# Editing a nanobody against a Demequina lutea transcriptional regulator

The target, a transcriptional regulator from Demequina lutea (possibly one domain of it): MGILTVTHQARRADFTYLRDALGLTAGNLSQHLTVLEDAGLITVEKGYEGKRARTWVQLTRDGKQALRDEIATLKSLIGTIDGA

The starting nanobody, numbered sequentially like the target: EVQLVESGGGLVQPGGSLRLSCAASGVTSSIDVMGWFRQAPGKGREFVATHARFRSGSRTNYADSVKGRFTISRDNAGNSVYLQMNSLRAEDTAVYYCLFYDLSLFGSDDYSLYWGQGTQVTVSS

In silico complex, binder last:
């Protein structure tokens, strides 16, 4: 879920930013992005900044919904603790 | 930790069918992805199918090469995933790997892509 959270906060995050923010290796992050893209939760676009290749990540509608559903679960758990 | 056990692989003739199963244990999430990737000899791992479940519903995705022939499904508890493979072709020959991806925001410290050991599917006359 860290990938979805960081990408959402940035609206659009590049690969190097995600790798560094999450402390993942490039290979590990690449595996995560592949699964998330194939599940329809993110889009991955390859482009350039000048002549340097860059990989950009954004959440899809389903990716935003997955993040929202998990946030709702956390709020419910916190409410249960407060009620006790 | 999540553990995955695949079954259902085997040898089948072209045009035949197989059904793969993957049982996940140790699952504590209710928002996750399960699915299948495959790897043919001498090739990289290739996406086959995914089933993402959310609190508000689910979504399946398929590689173009298997659309209309393969169907992914999931049991009611969400801890087992199945791949029905119909109209099998020689190019479907590969080791099929189950995957589990935990989408929980504040679950364990584990990030949370898990792979099974794989099950061999061979399509040959």
């Amino acid at each position: 879920m860290g990938i979805l959270t960081v990408t959402h906060q940035a609206r659009r995050a590049d690969f190097t930013y995600l790798r560094d923010a999450l402390g993942l290796t490039a290979g590990n992050l690449s595996q995560h992005l592949t699964v998330l893209e194939d599940a329809g939760l993110i889009t991955v676009e390859k482009g350039y900044e000048g002549k340097r290749a860059r990989t950009w990540v954004q959440l899809t509608r389903d990716g935003k919904q997955a993040l929202r559903d998990e946030i709702a679960t956390l709020k419910s758990l916190i409410g249960t603790i407060d009620g006790a | 930790e999540v553990q995955l056990v695949e079954s259902g692989g085997g040898l089948v003739q072209p045009g035949g069918s197989l059904r793969l199963s993957c049982a996940a244990s140790g699952v504590t999430s209710s928002i996750d992805v399960m699915g299948w990737f495959r790897q043919a000899p001498g090739k990289g791992r290739e996406f086959v199918a995914t089933h993402a479940r959310f609190r508000s519903g689910s979504r399946t995705n398929y590689a173009d090469s298997v659309k209309g022939r393969f169907t992914i499904s999931r049991d009611n508890a969400g801890n087992s995933v199945y791949l029905q493979m119909n109209s099998l072709r020689a190019e479907d020959t590969a080791v099929y790997y189950c995957l589990f991806y935990d989408l929980s925001l504040f679950g364990s410290d584990d990030y949370s892509l898990y792979w099974g050991q794989g099950t061999q599917v061979t399509v040959s006359s």

All structures and binding outcomes here were computed, and none was tested by experiment.

## Design 1: F54G and Y101L

In the binder's CDR2, F54 lay against target L41, D62 and A66. In CDR3, Y101 hydrogen-bonded to target H32 and rested on H32, V35 and L36. With both replaced, predicted binding worsened relative to the starting baseline. The complex could not be modelled reliably, and neither ring's removal could be singled out.

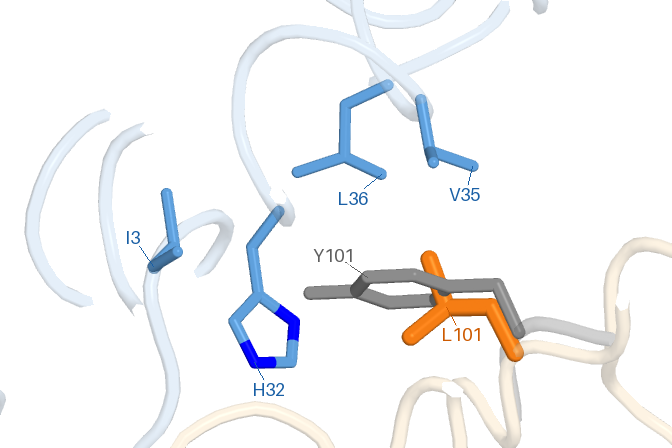
Y101L near target H32, V35 and L36, with the old side chain gray, the new one orange and target residues blue. Each close-up shows one of several predicted models, with close polar atoms joined by dashes; the discussion ignores those that don't recur across predictions.

## Design 2: D102S and F106H

In CDR3, D102 grazed target M1, and F106 touched target L74. These replacements basically left predicted binding as it was, and were not kept. S102 made no lasting contact, H106 reached target L74 and L77, and binder Y111 engaged target L4. Neither original side chain seemed indispensable.

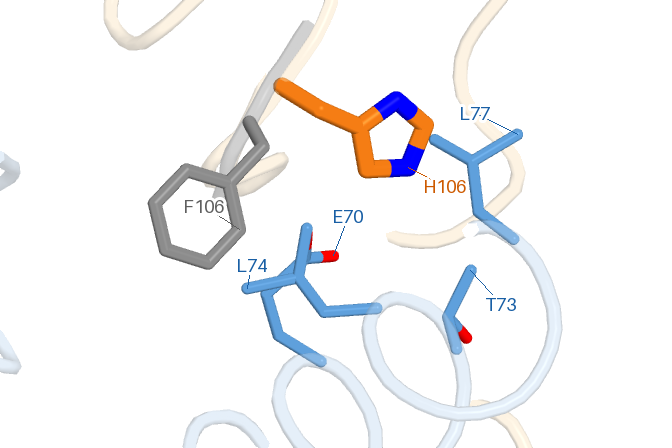
F106H near target E70, T73, L74 and L77.

## Design 3: F54M and Y101P

The rings facing target L41 and H32 became methionine and proline, respectively. Following this, the target was expected to be bound worse than by the baseline. No dependable binding geometry emerged. Proline may have strained CDR3, but its effect was not isolated.

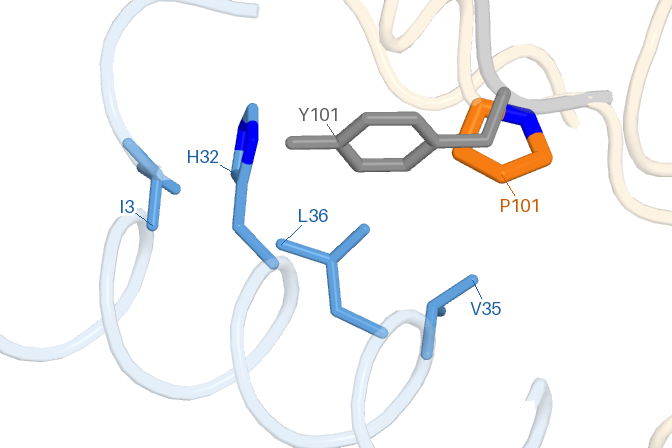
Y101P, laid onto the earlier design's pose, near target H32, V35 and L36.

## Design 4: Y101F and L103R

Y101 lost the hydroxyl available to bond with target H32, while CDR3's L103, which touched target L41, became arginine. The model suggested that the pair hindered recognition. The binder's placement was uncertain; a lost hydrogen bond or a charge in nonpolar surroundings could each have contributed.

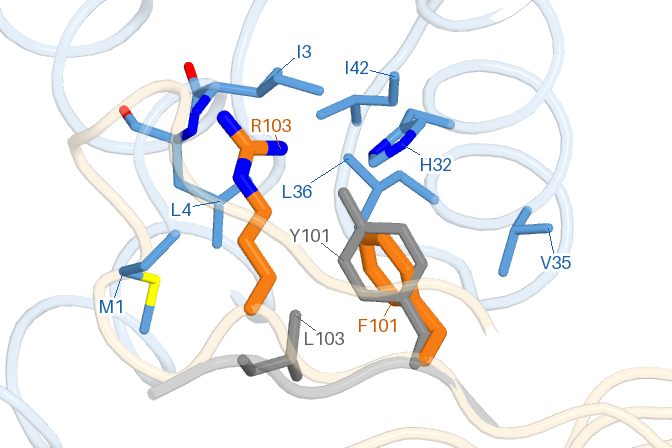
Y101F and L103R, laid onto the earlier design's pose, near target M1, H32, V35 and L36.

## Design 5: Y101G

This replacement removed the whole side chain that had covered target H32, V35 and L36. The modelled variant was seemingly a weaker binder. It had no trustworthy pose, plausibly because glycine left that helix face uncovered and loosened the loop.

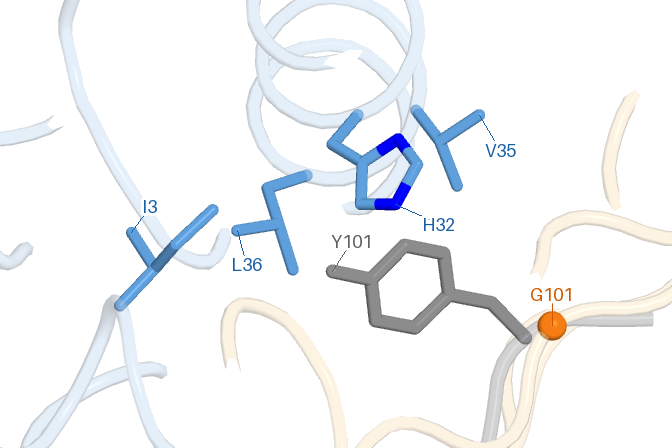
Y101G near target I3, H32, V35 and L36.

## Design 6: Y101L

Leucine alone took the place of the tyrosine bonded to target H32. Introducing it lowered predicted affinity. Again the binder could not be placed reliably, suggesting that, in the starting sequence, leucine could not make up for the ring and hydroxyl.

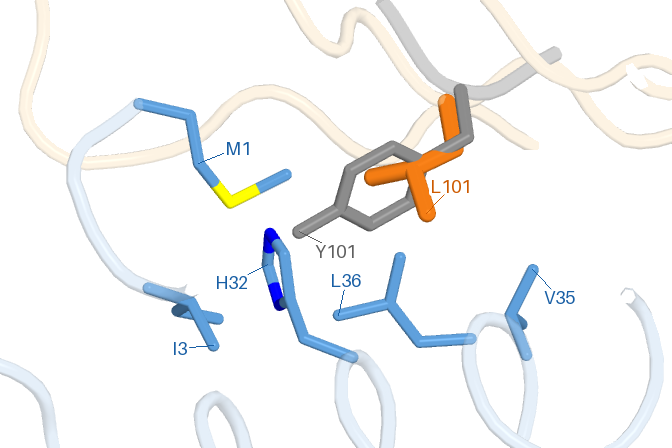
Y101L near target M1, H32, V35 and L36.

## Design 7: I31G

CDR1's I31 pressed against the target's acidic helix residues D69 and E70. With glycine there, predicted binding improved greatly, and this design became the baseline.

The G31 backbone and binder S30 both hydrogen-bonded to target E70, which gave up its bond to the binder's L105 backbone. L105 gained contact with target I71, and binder D109 bonded to the target's G2 backbone. Removing a greasy side chain probably let polar groups approach the carboxylate.

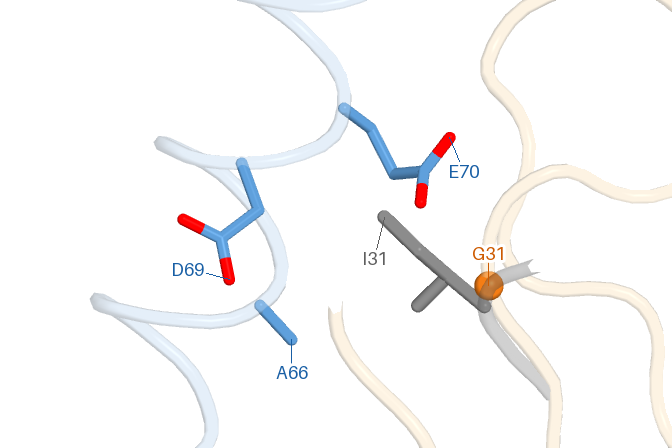
I31G near target A66, D69 and E70.

## Design 8: R59Y

CDR2's R59 formed a salt bridge with target D62. Replacing it with tyrosine cut predicted binding sharply. Y59 touched target A39 and D62 but offered no positive charge. Binder F54 lost target D62, and binder S56 and N61 lost hydrogen bonds to target Q65 and A39, respectively. The charge pair had probably steadied this whole region.

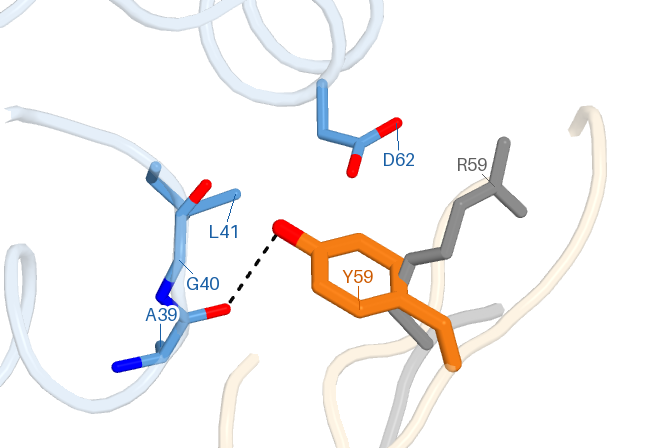
R59Y near target A39, G40, L41 and D62.

## Design 9: Y101Q

Glutamine replaced the tyrosine spanning target H32, V35 and L36. The target was then predicted to be bound far worse than by the baseline. Q101 kept V35 and L36 but lost H32, while binder D109 lost target G2 and L24. A flexible amide was probably a poor match for this largely nonpolar patch.

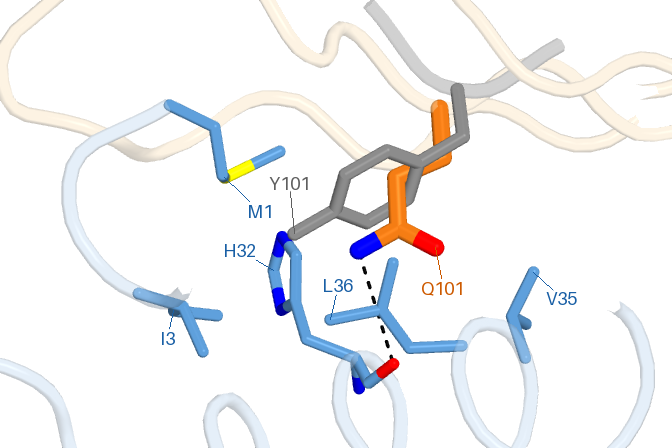
Y101Q near target H32, V35 and L36.

## Design 10: D109K

CDR3's D109 touched target L24 and hydrogen-bonded to the target's G2 backbone and, through its own backbone, to H32. The model suggested that reversing its charge had little effect on recognition, and the baseline stood. Yet K109 held no lasting contact, so those interactions were apparently dispensable.

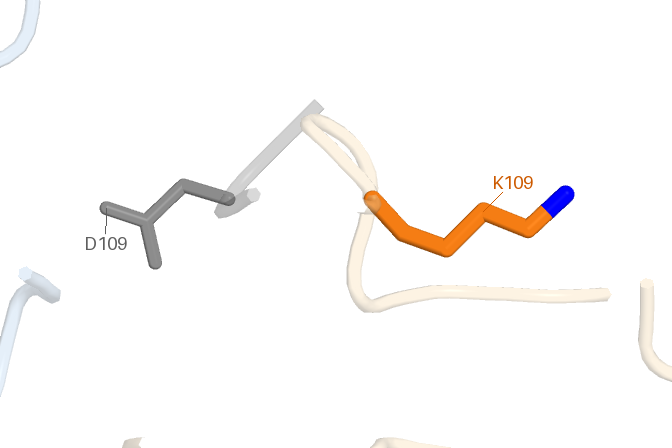
D109K, with the old binder laid onto the new pose and no target residue close enough to draw.

## Design 11: L103H and G107W

In CDR3, L103 touched target L41, and G107 only brushed target M1. The double variant was a much weaker binder in the model, with no reliable placement. Histidine may have suited the nonpolar contact poorly, or tryptophan may have crowded the loop.

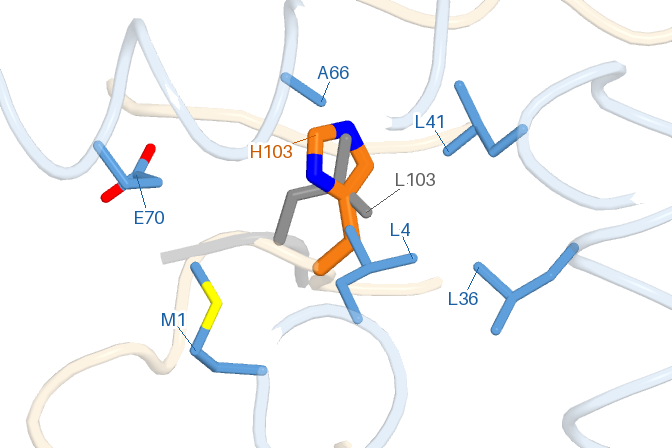
L103H near target M1, L36, L41 and E70.

## Design 12: L113I

CDR3's L113 rested on target Q31 and V35. Introducing isoleucine lowered predicted affinity. I113 touched Q31 and H32 but not V35, which binder L99 picked up, and framework F37 lost target T34. Branching nearer the backbone probably changed the fit against this helix.

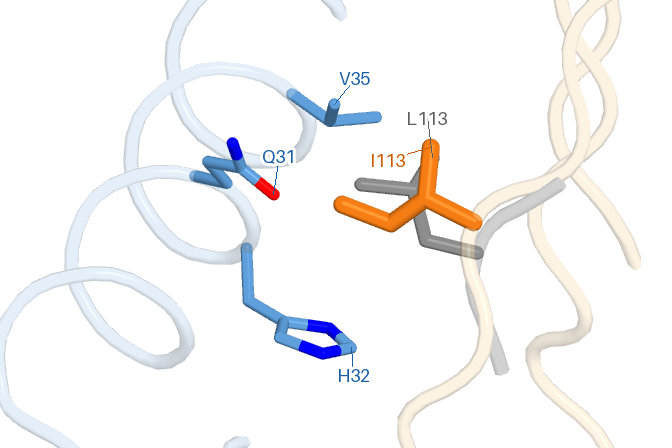
L113I near target Q31, H32 and V35.

## Design 13: A52V and R55L

In CDR2, A52 scarcely reached target A39, while R55 lay against target D69 and bonded to it through the binder's backbone. Predicted binding improved, and both replacements entered the baseline.

V52 contacted target A39 and L41, and L55 preserved the D69 interactions, although binder N61 lost its bond to the target's D38 backbone. Valine plausibly filled a nonpolar gap, but its contribution was not isolated.

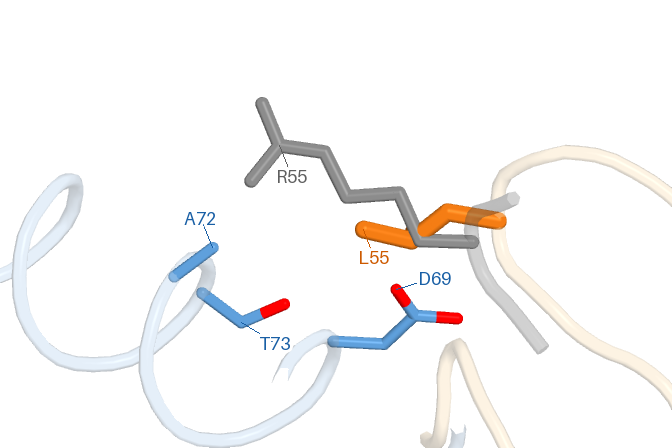
R55L near target D69, A72 and T73.

## Design 14: Y101D and L105Y

Y101 still covered target H32, V35 and L36, and CDR3's L105 nestled among target M1, E70, I71 and L74. The two replacements greatly reduced predicted binding. D101 kept only the hydrogen bond to H32, and Y105 merely skimmed target M1 and G2. Losing nonpolar contact at both sites was the likely cost.

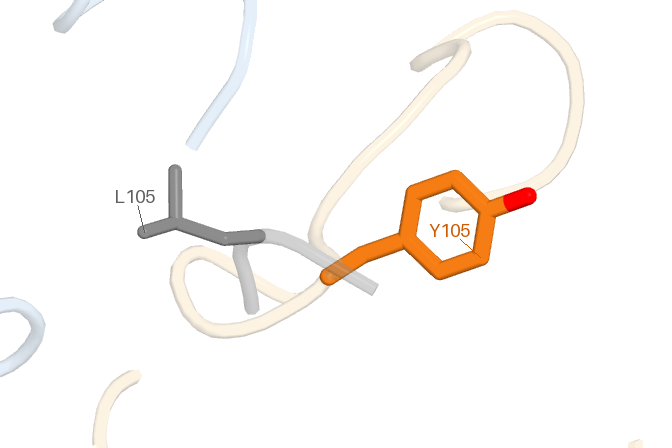
L105Y, with the old binder laid onto the new pose and no target residue close enough to draw.

## Design 15: F106L and D109E

F106 touched target L74 and L77, while D109 engaged target M1, G2, L24 and H32. Following these replacements, the target was expected to be bound about as well as by the baseline, which was retained. L106 kept only L74, and E109 bonded along the target backbone from M1 to I3. Gains and losses may have cancelled, or both positions were simply tolerant.

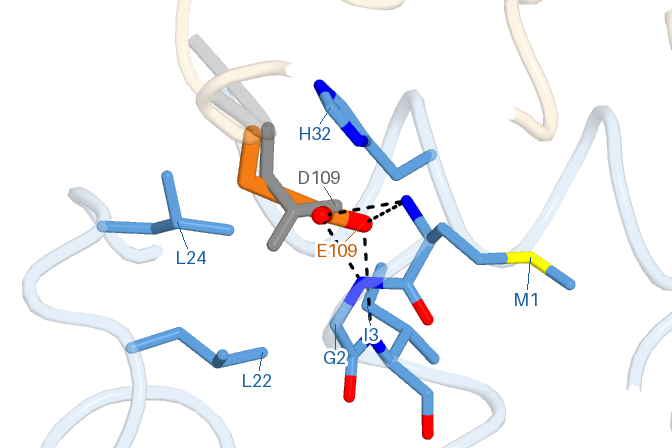
D109E near target M1, G2, I3 and L24.

## Design 16: L55R and Y101D

L55, beside target D69, reverted to arginine, and aspartate replaced the tyrosine over target H32, V35 and L36. The model suggested that this hindered recognition. R55 added a bond to the target's A72 backbone. D101 held H32 but again abandoned V35 and L36, hinting that the hydrogen bond could not substitute for nonpolar coverage, though the reversion may also have mattered.

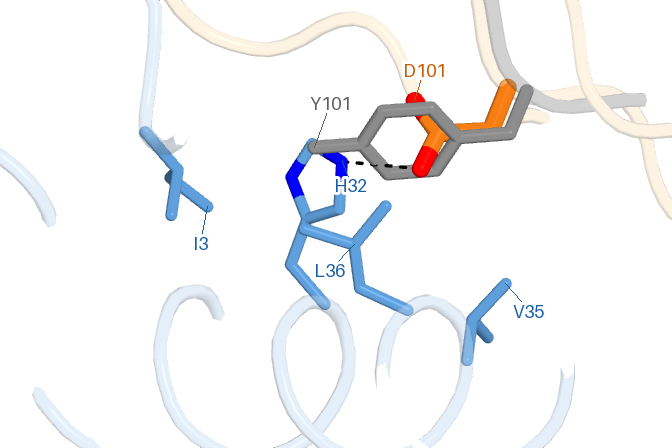
Y101D near target H32, V35 and L36.

## Design 17: L113A

L113 now touched target Q31, H32 and V35. The modelled alanine variant was seemingly a weaker binder. A113 only grazed Q31 and, as with isoleucine, binder L99 took up V35 while F37 lost target T34. Alanine was probably too short to span the site.

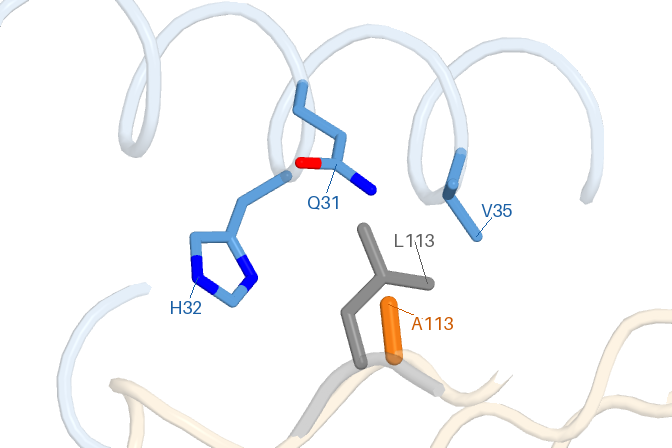
L113A near target Q31, H32 and V35.

## Design 18: Y101L and Y111R

Y101 was bonded to target H32 and lay over V35 and L36, whereas CDR3's Y111 had no persistent target contact. Introducing both replacements raised predicted affinity, making this the baseline.

L101 touched target M1, V35 and L36, and binder S104 formed a backbone-to-backbone hydrogen bond with M1, which binder L103 and L105 no longer touched. R111 made no lasting contact, so the contacts did not reveal its role. Leucine had fared worse in the starting sequence, so its effect here presumably depended on R111, the earlier replacements, or both.

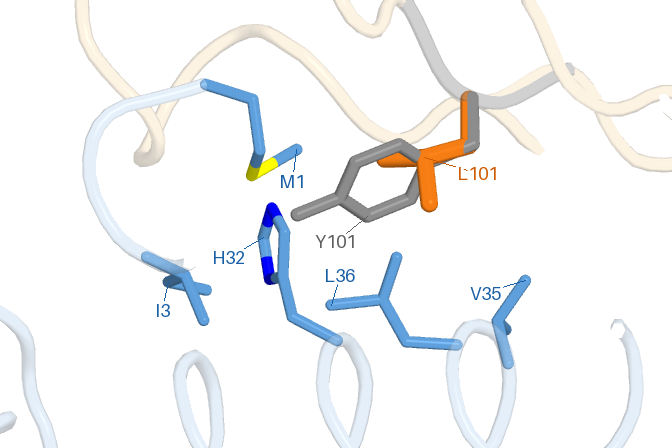
Y101L near target M1, H32, V35 and L36.

## Design 19: D110H and L113V

CDR3's D110 lightly touched target L24 and N28, and L113 lay against target Q31, H32 and V35. Predicted binding worsened greatly, leaving the baseline unchanged. H110 made a backbone bond to N28, but V113 missed V35, and binder L101 and S104 lost target M1. Losing V35 echoed the other replacements at 113, although histidine may have shared the blame.

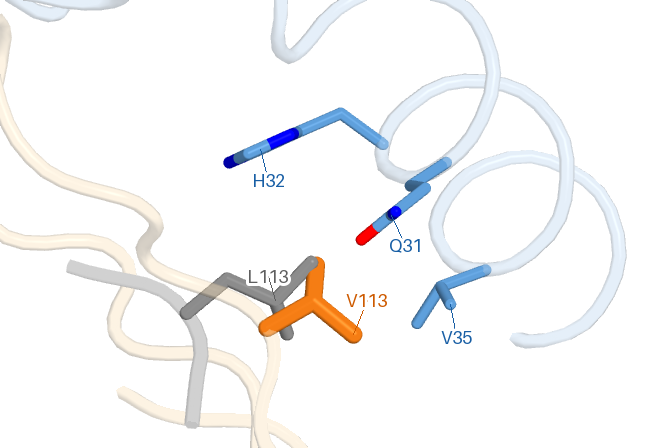
L113V near target Q31, H32 and V35.

## The resulting nanobody

Design 18 was the best overall, carrying I31G, A52V, R55L, Y101L and Y111R. It had a confidently modelled interface and was predicted to bind far better than the start.

Its sequence: EVQLVESGGGLVQPGGSLRLSCAASGVTSSGDVMGWFRQAPGKGREFVATHVRFLSGSRTNYADSVKGRFTISRDNAGNSVYLQMNSLRAEDTAVYYCLFLDLSLFGSDDRSLYWGQGTQVTVSS

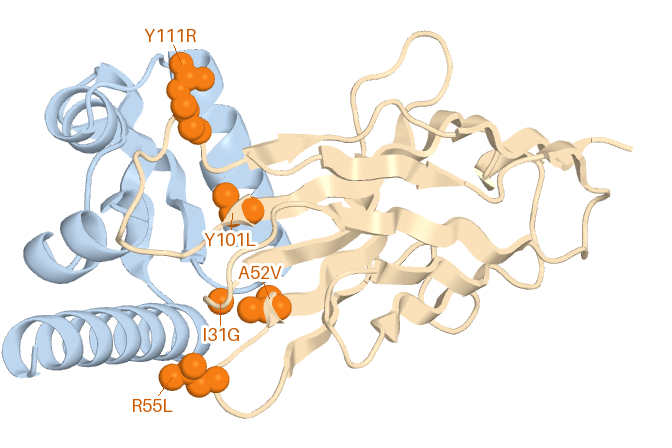
The final complex, with the target pale blue, the binder pale orange and side chains that differ from the start as orange spheres.

## What this target wants from a binder

The predictions favored nonpolar coverage of the target helix around V35 and L36. Binder position 113 did best as leucine, as shorter or beta-branched residues lost V35. Position 101 suited tyrosine or, in the later sequence, leucine, while designs with glycine, proline, glutamine or aspartate there fared worse.

On the target's acidic helix, the predictions favored glycine at binder position 31, with its backbone bonded to E70, and arginine at 59, paired with D62. Position 55 could reach D69 through its backbone without a positive charge.

The favored design also placed binder V52 and L103 against target L41, F54 against A66, and L105 against I71 and L74. Positions 102, 106 and 109 appeared more forgiving. The predictions argued against hydrophobic bulk at 31, against losing the salt bridge at 59 and, on evidence from paired replacements only, against charged or larger polar side chains at 103 and 105.